# Side-chain swaps in an antibody against a Hymenobacter DUF952 protein

The target was a DUF952 domain-containing protein from Hymenobacter, or possibly one domain of it.

Target sequence: MLYRIAESADWEQARETGFFASPDLDMDGFIHASERHQILETARRYYQGHEGLMLLEIEEAALAAAGLRVEREWAESRQEYFPHVFAPVPLEAIRRTWPFKATAAGEFQLPEELEGI

Starting antibody Fv: VH: QVQLQQSGPRLVRPSQTLSLTCAISGDSISNYHYQWSWIRQSPSRGLEWLGRTSTSRYSSNDYAVSVKSRITVNPDTSRNQFTLQLNSVTPEDTALYYCARERNGGDYIGANYFDYWGQGTLVTVSS VL: QSALTQPASVSGSPGQSITISCTGTSSDVRYGGVVNWYQQHPDKAPKVLLYEDNVRPSGVSSRFSGSKSGNTASLTISGLQAEDQADYHCSSFDSSGRAVFGGGTKLTVL

Folding the sequences together gives this model.
């Protein structure tokens, strides 16, 4: 499973077009995504004070079945590989979504369905 | 090793089109992991990003608002190069022009930077 | 529309530390993400010095470090050397994905 922190407006547009896309696809040629363990640190680094966010769960097997390319590329600042999706994500590959909010203390939390056992 | 090598005229008359070429070695213009930009520098404006192109399937060209009505940036995949065309130039367009490769840092949208630059071309717009 | 504001010049003596600031507006969503720094010697192209606020490319001395607090990024040069005399440019990307540069800072080593 891949995960995307998304602006609500981009998610709303995807529900009308059938594909999730974001400005990074147009700018960079790929959509930035996260492994599950990468979500909270990405939120802490780049999404402090942001509202109107969604967390998208993307089924990587569905992307592969559609012939869509996913590459893990090294991010030096994070010292790990990050998944990049080189196409718009079809809604059929988006399994679950949640509102993604910071607590009153300003810390993001994963949805309960994603907390590891 | 990646190198960007610029060519083009150094003197352009007002109202004409400024045209520059950036040839790439050590990488491919068709490498969909990168974007390719033009940036200019003048004493009065400092560094000013002008626009970008990409051969990535889902990317589009984008241009600075200040020049958007006059600028075109195009890839040339057969020659492994990309071009700048700036129409209707005035003396305000006199600057040192650079091409650059734009790279994303990998973990976030907007984590981009310019990792390789051409040698620069001083273009004078004068009668 | 968001400008990155840098001091026009700074100076220091060999061995000292100096800091160059780069301040943007809070309305620039992508500016709040990351800032890059470029070093430019006279008659040379800019060269990336730091990216993503504080990451040094291979070959850049550990004397160069970066930090960011709120909407202000800082480049610090420790152990100042004569070859550090150059122009320094900060850069970010605005909310539309367009690159923005600061006005540049001329560093003089006395």
């Amino acid at each position: 499973m891949l995960y995307r922190i998304a602006e609500s407006a981009d998610w709303e547009q995807a529900r009308e077009t059938g594909f999730f896309a974001s400005p990074d696809l147009d700018m960079d040629g790929f959509i930035h995504a996260s492994e599950r363990h990468q979500i909270l640190e990405t939120a802490r680094r780049y999404y402090q004070g942001h509202e109107g966010l969604m967390l998208l769960e993307i089924e990587e097997a569905a992307l592969a079945a559609a012939g869509l390319r996913v590459e893990r590329e090294w991010a030096e600042s994070r010292q790990e590989y990050f998944p990049h999706v080189f196409a718009p994500v079809p809604l059929e590959a988006i399994r679950r979504t949640w509102p993604f909010k910071a607590t009153a203390a300003g810390e993001f939390q994963l949805p309960e369905e994603l907390e590891g056992i | 090793q990646v190198q960007l090598q610029q060519s083009g005229p150094r003197l352009v008359r007002p109202s004409q089109t400024l045209s520059l070429t950036c040839a790439i070695s050590g990488d491919s213009i068709s490498n969909y992991h990168y974007q390719w930009s033009w940036i200019r520098q003048s004493p009065s404006r400092g560094l000013e990003w002008l626009g970008r192109t990409s051969t990535s399937r889902y990317s589009s060209n984008d241009y600075a608002v200040s020049v958007k009505s006059r600028i075109t940036v195009n890839p040339d995949t057969s020659r492994n190069q990309f071009t700048l065309q700036l129409n209707s130039v005035t003396p305000e367009d006199t600057a040192l022009y650079y091409c650059a490769r734009e790279r994303n840092g990998g973990d976030y949208i907007g984590a981009n930077y310019f990792d390789y630059w051409g040698q620069g071309t001083l273009v004078t717009v004068s009668s | 529309q968001s400008a990155l504001t840098q001091p026009a010049s700074v100076s220091g003596s060999p061995g000292q530390s100096i800091t160059i600031s780069c301040t943007g507006t809070s309305s620039d969503v992508r500016y709040g993400g990351v800032v890059n720094w470029y070093q430019q010697h006279p008659d040379k192209a800019p060269k990336v010095l730091l990216y993503e606020d504080n990451v040094r490319p291979s070959g850049v001395s550990s004397r160069f470090s970066g930090s960011k607090s709120g909407n202000t990024a800082s480049l610090t040069i420790s152990g100042l050397q004569a070859e550090d005399q150059a122009d320094y440019h900060c850069s970010s990307f605005d909310s539309s994905g367009r690159a923005v540069f600061g006005g540049g800072t001329k560093l003089t080593v006395l």

Antibody residues carry HC or LC for heavy or light chain and are numbered sequentially along each chain. Residues without a prefix belong to the target.

The site included an acidic, helical stretch from P23 to D28, the aromatic residues Y46, Y47, F82 and F86, and a largely polar segment from R69 to R78. All structures and binding outcomes here were computed, and none has experimental support.

## HC Q35L + HC S60K

In the prediction, HC Q35L + HC S60K was a neutral change. The leucine traded glutamine's packing and backbone hydrogen bond at D28 for contact with M27. In CDR-H2, the lysine kept serine's backbone bond to D26 and added a salt bridge. Gains and losses may have cancelled, and neither swap was kept.

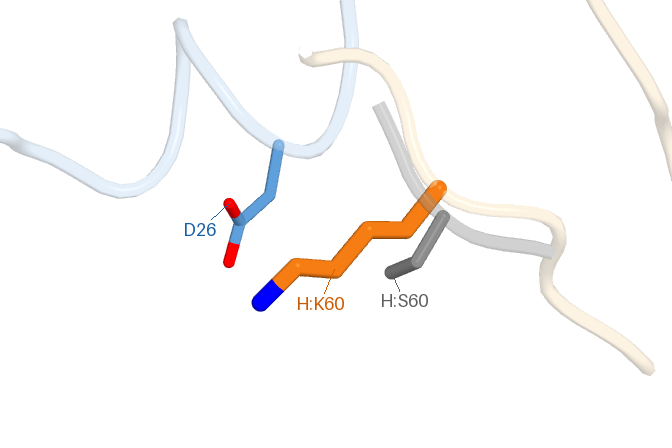
HC S60K beside target D26, with the old side chain gray, the new one orange and target residues blue. These views use one predicted model apiece and draw its polar contacts as dashes; only those that persist from model to model count as bonds in the text.

## HC D107I + LC G97Q

Following HC D107I + LC G97Q, predicted binding was sharply reduced. The CDR-H3 aspartate had sat against Y46, R78 and F82, hydrogen-bonding to the tyrosine and pairing with the arginine's charge. Isoleucine retained only the Y46 packing, while the CDR-L3 glutamine leaned on M27. The CDR-H3 losses were a plausible cause, though the swaps were not separated.

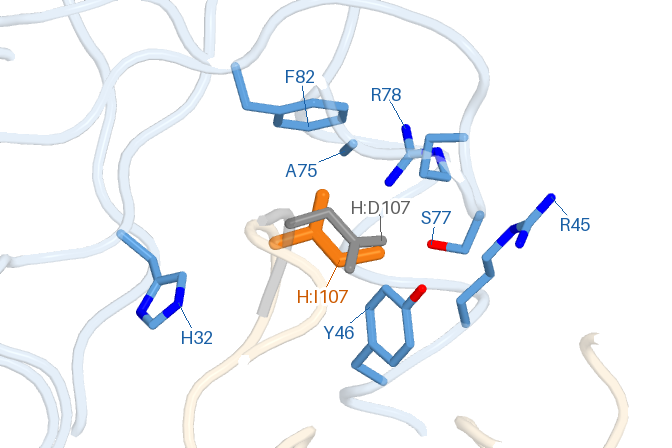
HC D107I among target residues including Y46, R78 and F82.

## HC Y32M + HC D107L

With HC Y32M + HC D107L, the antibody was expected to bind about as before. The CDR-H1 methionine stayed on F86 but lost tyrosine's hydrogen bonds to R69 and E71. Leucine gave up aspartate's polar bonds yet packed against A75, R78 and F82. Elsewhere, HC H33 bonded to H84 and HC R103 paired with E73. The R78 salt bridge thus seemed dispensable, at least with these replacement contacts.

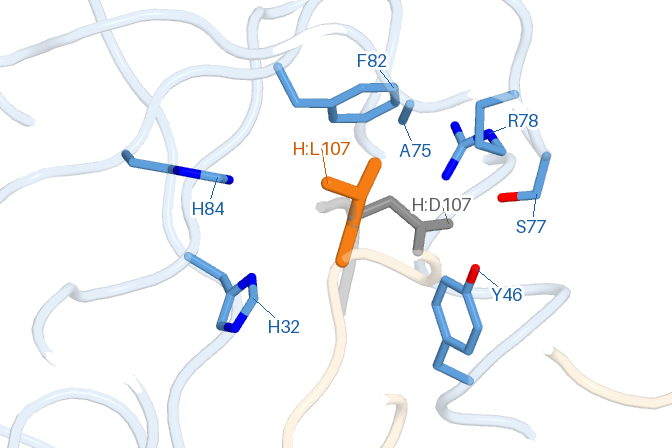
HC D107L among target residues including A75, R78 and F82.

## HC Y32F + HC N112I

Against HC Y32F + HC N112I, the starting design held the predicted advantage. Phenylalanine preserved the packing on R69 and F86 without the hydroxyl's hydrogen bonds. In CDR-H3, asparagine had touched M27 and bonded to D28, whereas isoleucine merely lay against D28. A nonpolar group beside that carboxylate may have been costly, despite new hydrogen bonds from HC S59 and HC G110.

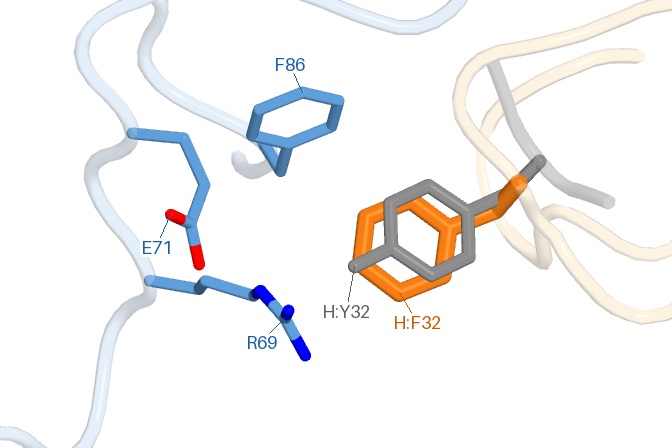
HC Y32F with target R69, E71 and F86.

## HC G106Y + LC V55H

The HC G106Y + LC V55H mutant was predicted to associate far less readily than the starting design. The CDR-H3 glycine had bonded to H84 through its backbone, and the CDR-L2 valine had rested on E76 and S77. The mutant could not be placed reliably on the target, leaving no new contacts to interpret. Tyrosine may simply have been too bulky for the loop.

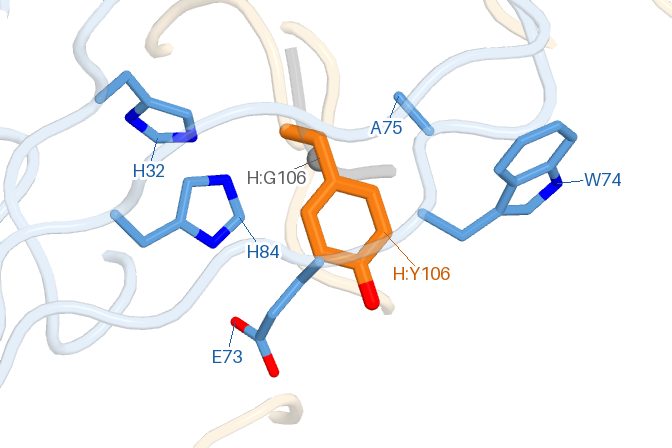
HC G106Y with target residues including H32, E73 and H84.

## HC H33K

HC H33K came out neutral in the model. The CDR-H1 histidine had bonded to E71 and E73 and touched F86, but lysine only grazed E73, and HC Y32 lost its bond to R69. New contacts from LC V29 to H50 and LC R30 to E7 may have compensated.

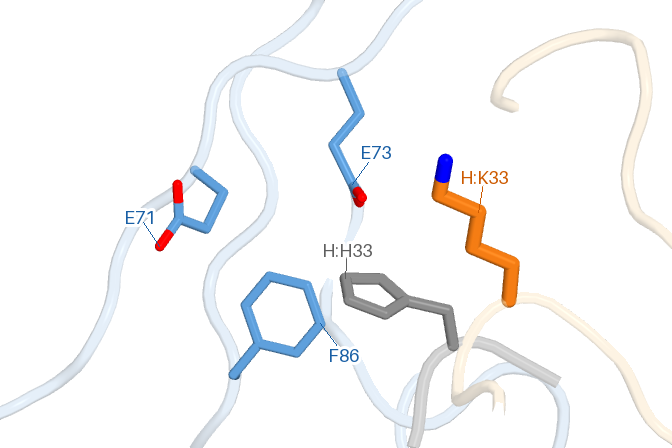
HC H33K with target E71, E73 and F86.

## HC D107M + LC R30W

After HC D107M + LC R30W, computed binding fell steeply. Methionine made a backbone bond to H32 but abandoned aspartate's contacts with Y46, R78 and F82. In CDR-L1, arginine had brushed P23, and tryptophan found no lasting partner. Like isoleucine and unlike leucine, methionine left R78 and F82, suggesting that this packing mattered, although each came with a second swap.

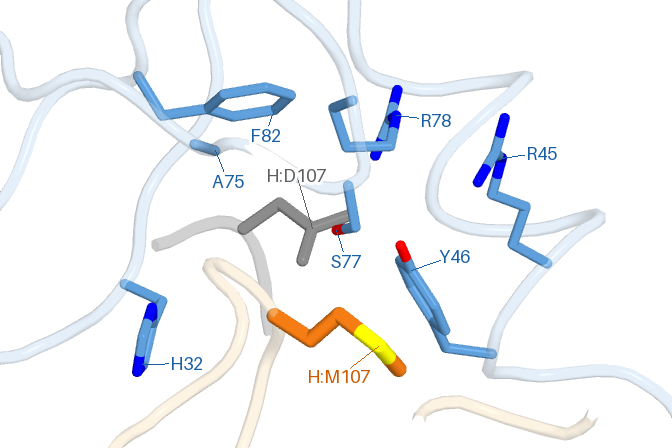
HC D107M among target residues including H32, Y46, R78 and F82.

## HC Y58W

Carrying HC Y58W, the antibody was predicted to bind much as before. The CDR-H2 tyrosine had covered L25, F86, A87 and P88. Tryptophan kept most of that packing and hydrogen-bonded to the F86 backbone, while HC D107 picked up H32. This hydrophobic patch apparently accepted either ring.

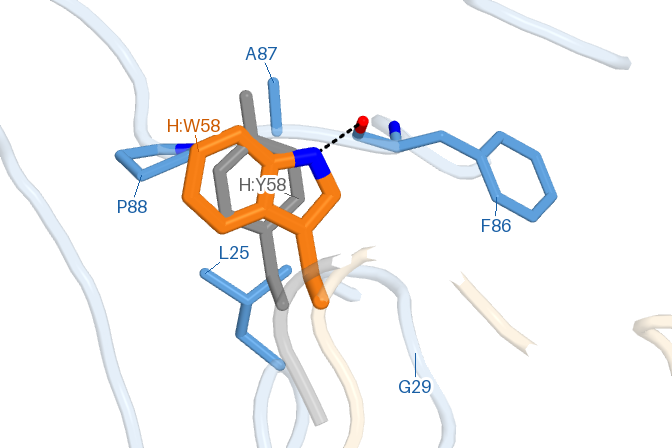
HC Y58W with target residues including L25, F86, A87 and P88.

## HC G105W + LC G33Y

Between HC G105W + LC G33Y and the starting design, the prediction favored the start. The CDR-H3 glycine had only skimmed A75 and E76, and tryptophan settled against E73. Neither residue at the CDR-L1 position held the target. HC G106 gained a backbone bond to H32 while HC N112 left M27, so the added bulk may have shifted CDR-H3 unfavorably.

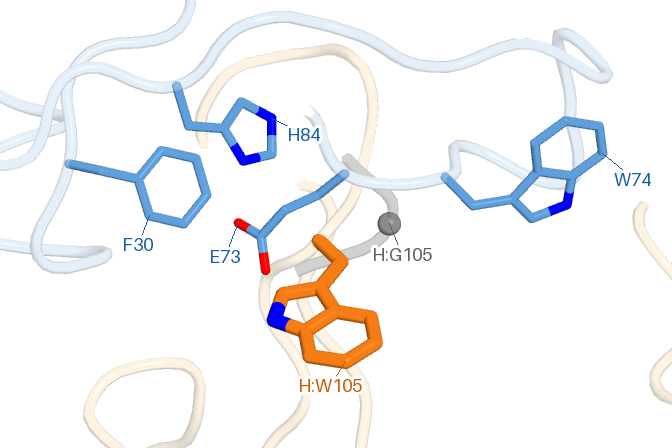
HC G105W with target F30, E73, W74 and H84.

## HC H33N + HC N112M

The HC H33N + HC N112M mutant was expected to associate less readily than the start. Of histidine's contacts, the new asparagine kept only the E73 bond. Methionine lost the M27 packing and D28 hydrogen bond, although HC G105 gained a backbone bond to E76. As with isoleucine, the result suggested that HC position 112 suited a polar partner for D28, without isolating that effect.

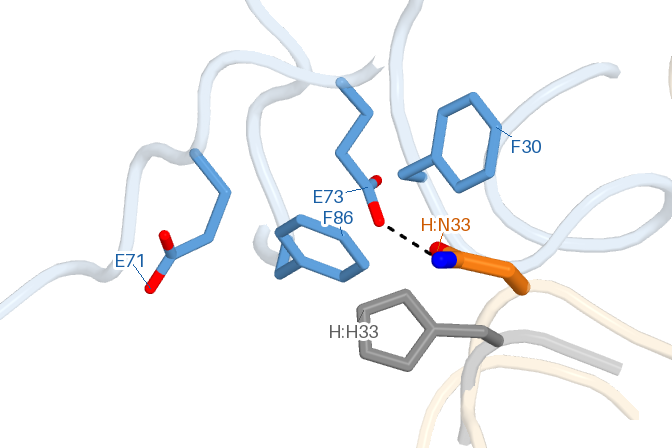
HC H33N with target F30, E71, E73 and F86.

## HC Y108F

HC Y108F amounted to a neutral swap in the prediction. Both rings packed from CDR-H3 against Y46 and Y47, and the backbone bond to H32 survived. The hydroxyl therefore seemed to contribute little.

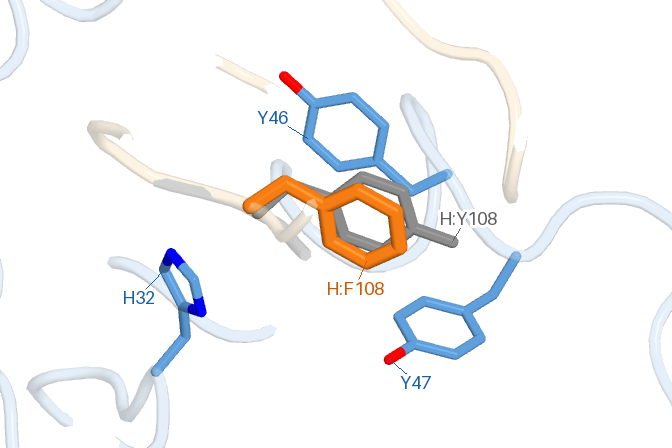
HC Y108F with target H32, Y46 and Y47.

## HC S60R

Following HC S60R, modelled binding was essentially unaltered. Arginine kept the backbone bond to D26 and replaced serine's side-chain bond with packing. Despite the opposite charges, no salt bridge appeared.

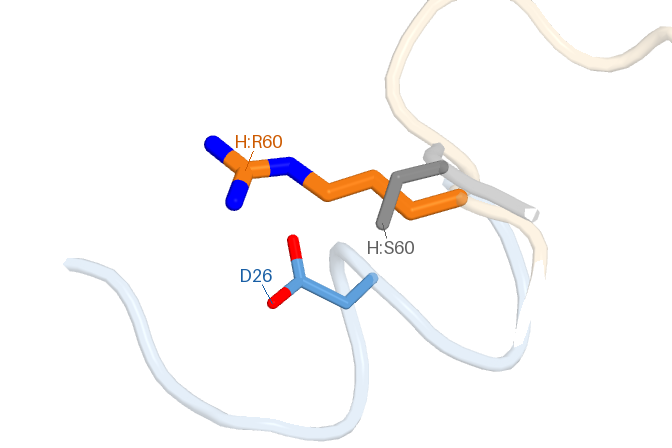
HC S60R beside target D26.

## HC Y32G

With HC Y32G, the antibody was expected to bind about as tightly as before. Removing the ring erased the bonds to R69 and E71 and nearly all contact with F86, and HC H33 lost its E73 bond. The contacts did not explain this tolerance. The start remained the best design so far.

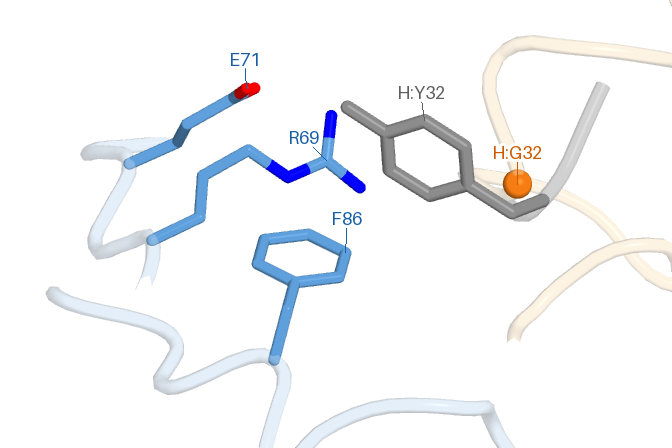
HC Y32G with target R69, E71 and F86.

## HC Q35A + HC N112H

Compared with the best design so far, HC Q35A + HC N112H had the predicted advantage. Alanine withdrew from D28, where glutamine had packed and bonded to the backbone. Histidine kept asparagine's M27 contact and D28 hydrogen bond, and also packed against D28. Its ring offered both a donor and a broad face, perhaps helped by the room alanine left. Neither swap could be credited alone, and both were carried forward.

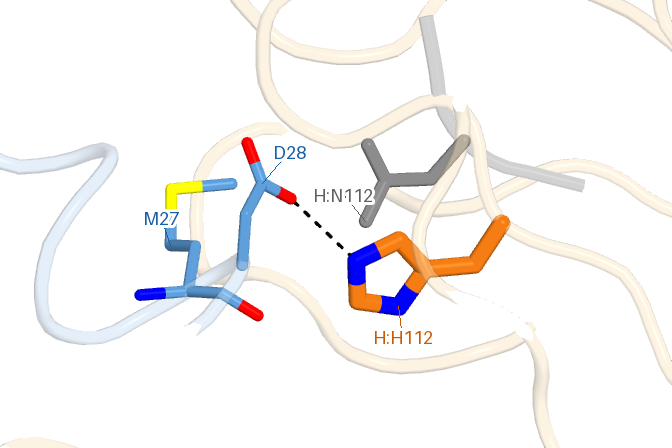
HC N112H with target M27 and D28.

## HC S60K

With HC S60K added, the antibody was predicted to associate about as readily as the best design so far. In this background, serine held D26 only through its backbone. Lysine kept that bond and added packing, and HC R52 regained M27. The backbone bond, common to every residue tried here, probably explained the indifference. Serine stayed.

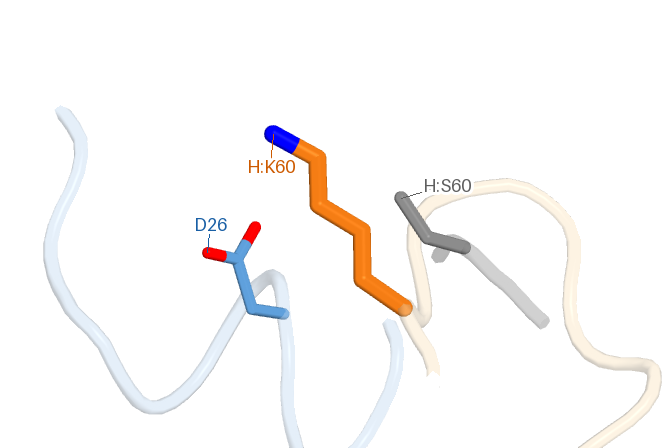
HC S60K beside target D26.

## LC V34L

Following LC V34L, predicted binding was enhanced over the best design so far. The CDR-L1 valine had made no stable contact, whereas leucine, one carbon longer, reached the Y46 ring. The framework residue LC Y51 also gained packing on E76 and a bond to the S77 backbone. The benefit probably combined direct hydrophobic contact with closer seating of the light chain, and the swap was kept.

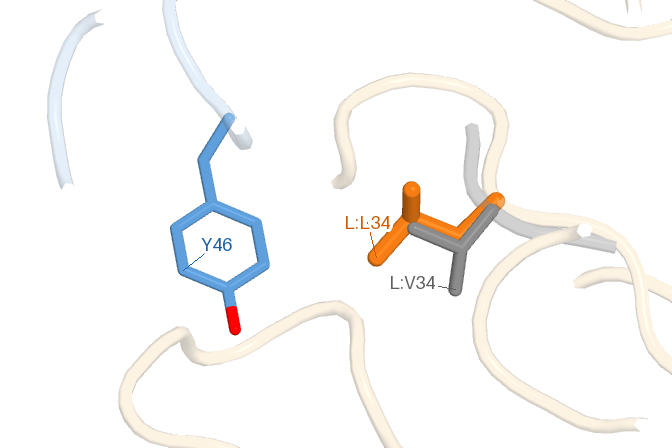
LC V34L beside target Y46, with the old binder laid onto the new pose.

## HC Q35A + HC N112H + LC V34L

The best design overall combined these three swaps. It had a confidently modelled interface and was predicted to bind far better than the start.

Final sequence: VH: QVQLQQSGPRLVRPSQTLSLTCAISGDSISNYHYAWSWIRQSPSRGLEWLGRTSTSRYSSNDYAVSVKSRITVNPDTSRNQFTLQLNSVTPEDTALYYCARERNGGDYIGAHYFDYWGQGTLVTVSS VL: QSALTQPASVSGSPGQSITISCTGTSSDVRYGGLVNWYQQHPDKAPKVLLYEDNVRPSGVSSRFSGSKSGNTASLTISGLQAEDQADYHCSSFDSSGRAVFGGGTKLTVL

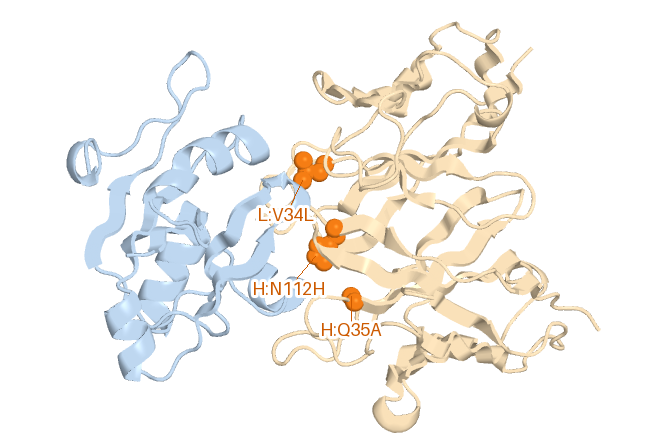
The whole final complex, with the target pale blue, the binder pale orange and the side chains changed by HC Q35A + HC N112H + LC V34L as orange spheres.

## What this target wants from a binder

The predictions favored hydrogen-bond donors at D28, supplied by HC N104 and HC H112, the latter introduced alongside the small HC A35. Around them, HC I109, HC R52 and LC F93 packed on M27. Hydrophobic patches suited rings or nonpolar side chains with enough reach: HC Y58 on L25, A87 and P88, HC Y108 on Y46 and Y47, and LC L34 on Y46. Polar contacts completed the final model, with HC R103, HC G105 and LC Y51 along E76 and S77, and LC E52 paired with R45.

HC positions 32, 33 and 60 tolerated single swaps without predicted gain, even when a positive charge faced an acidic residue. The predictions argued against nonpolar residues at HC 112, bulky replacements for HC G105 and HC G106, and side chains at HC 107 that lost touch with F82. Each of those cautions came from paired swaps and remains an inference.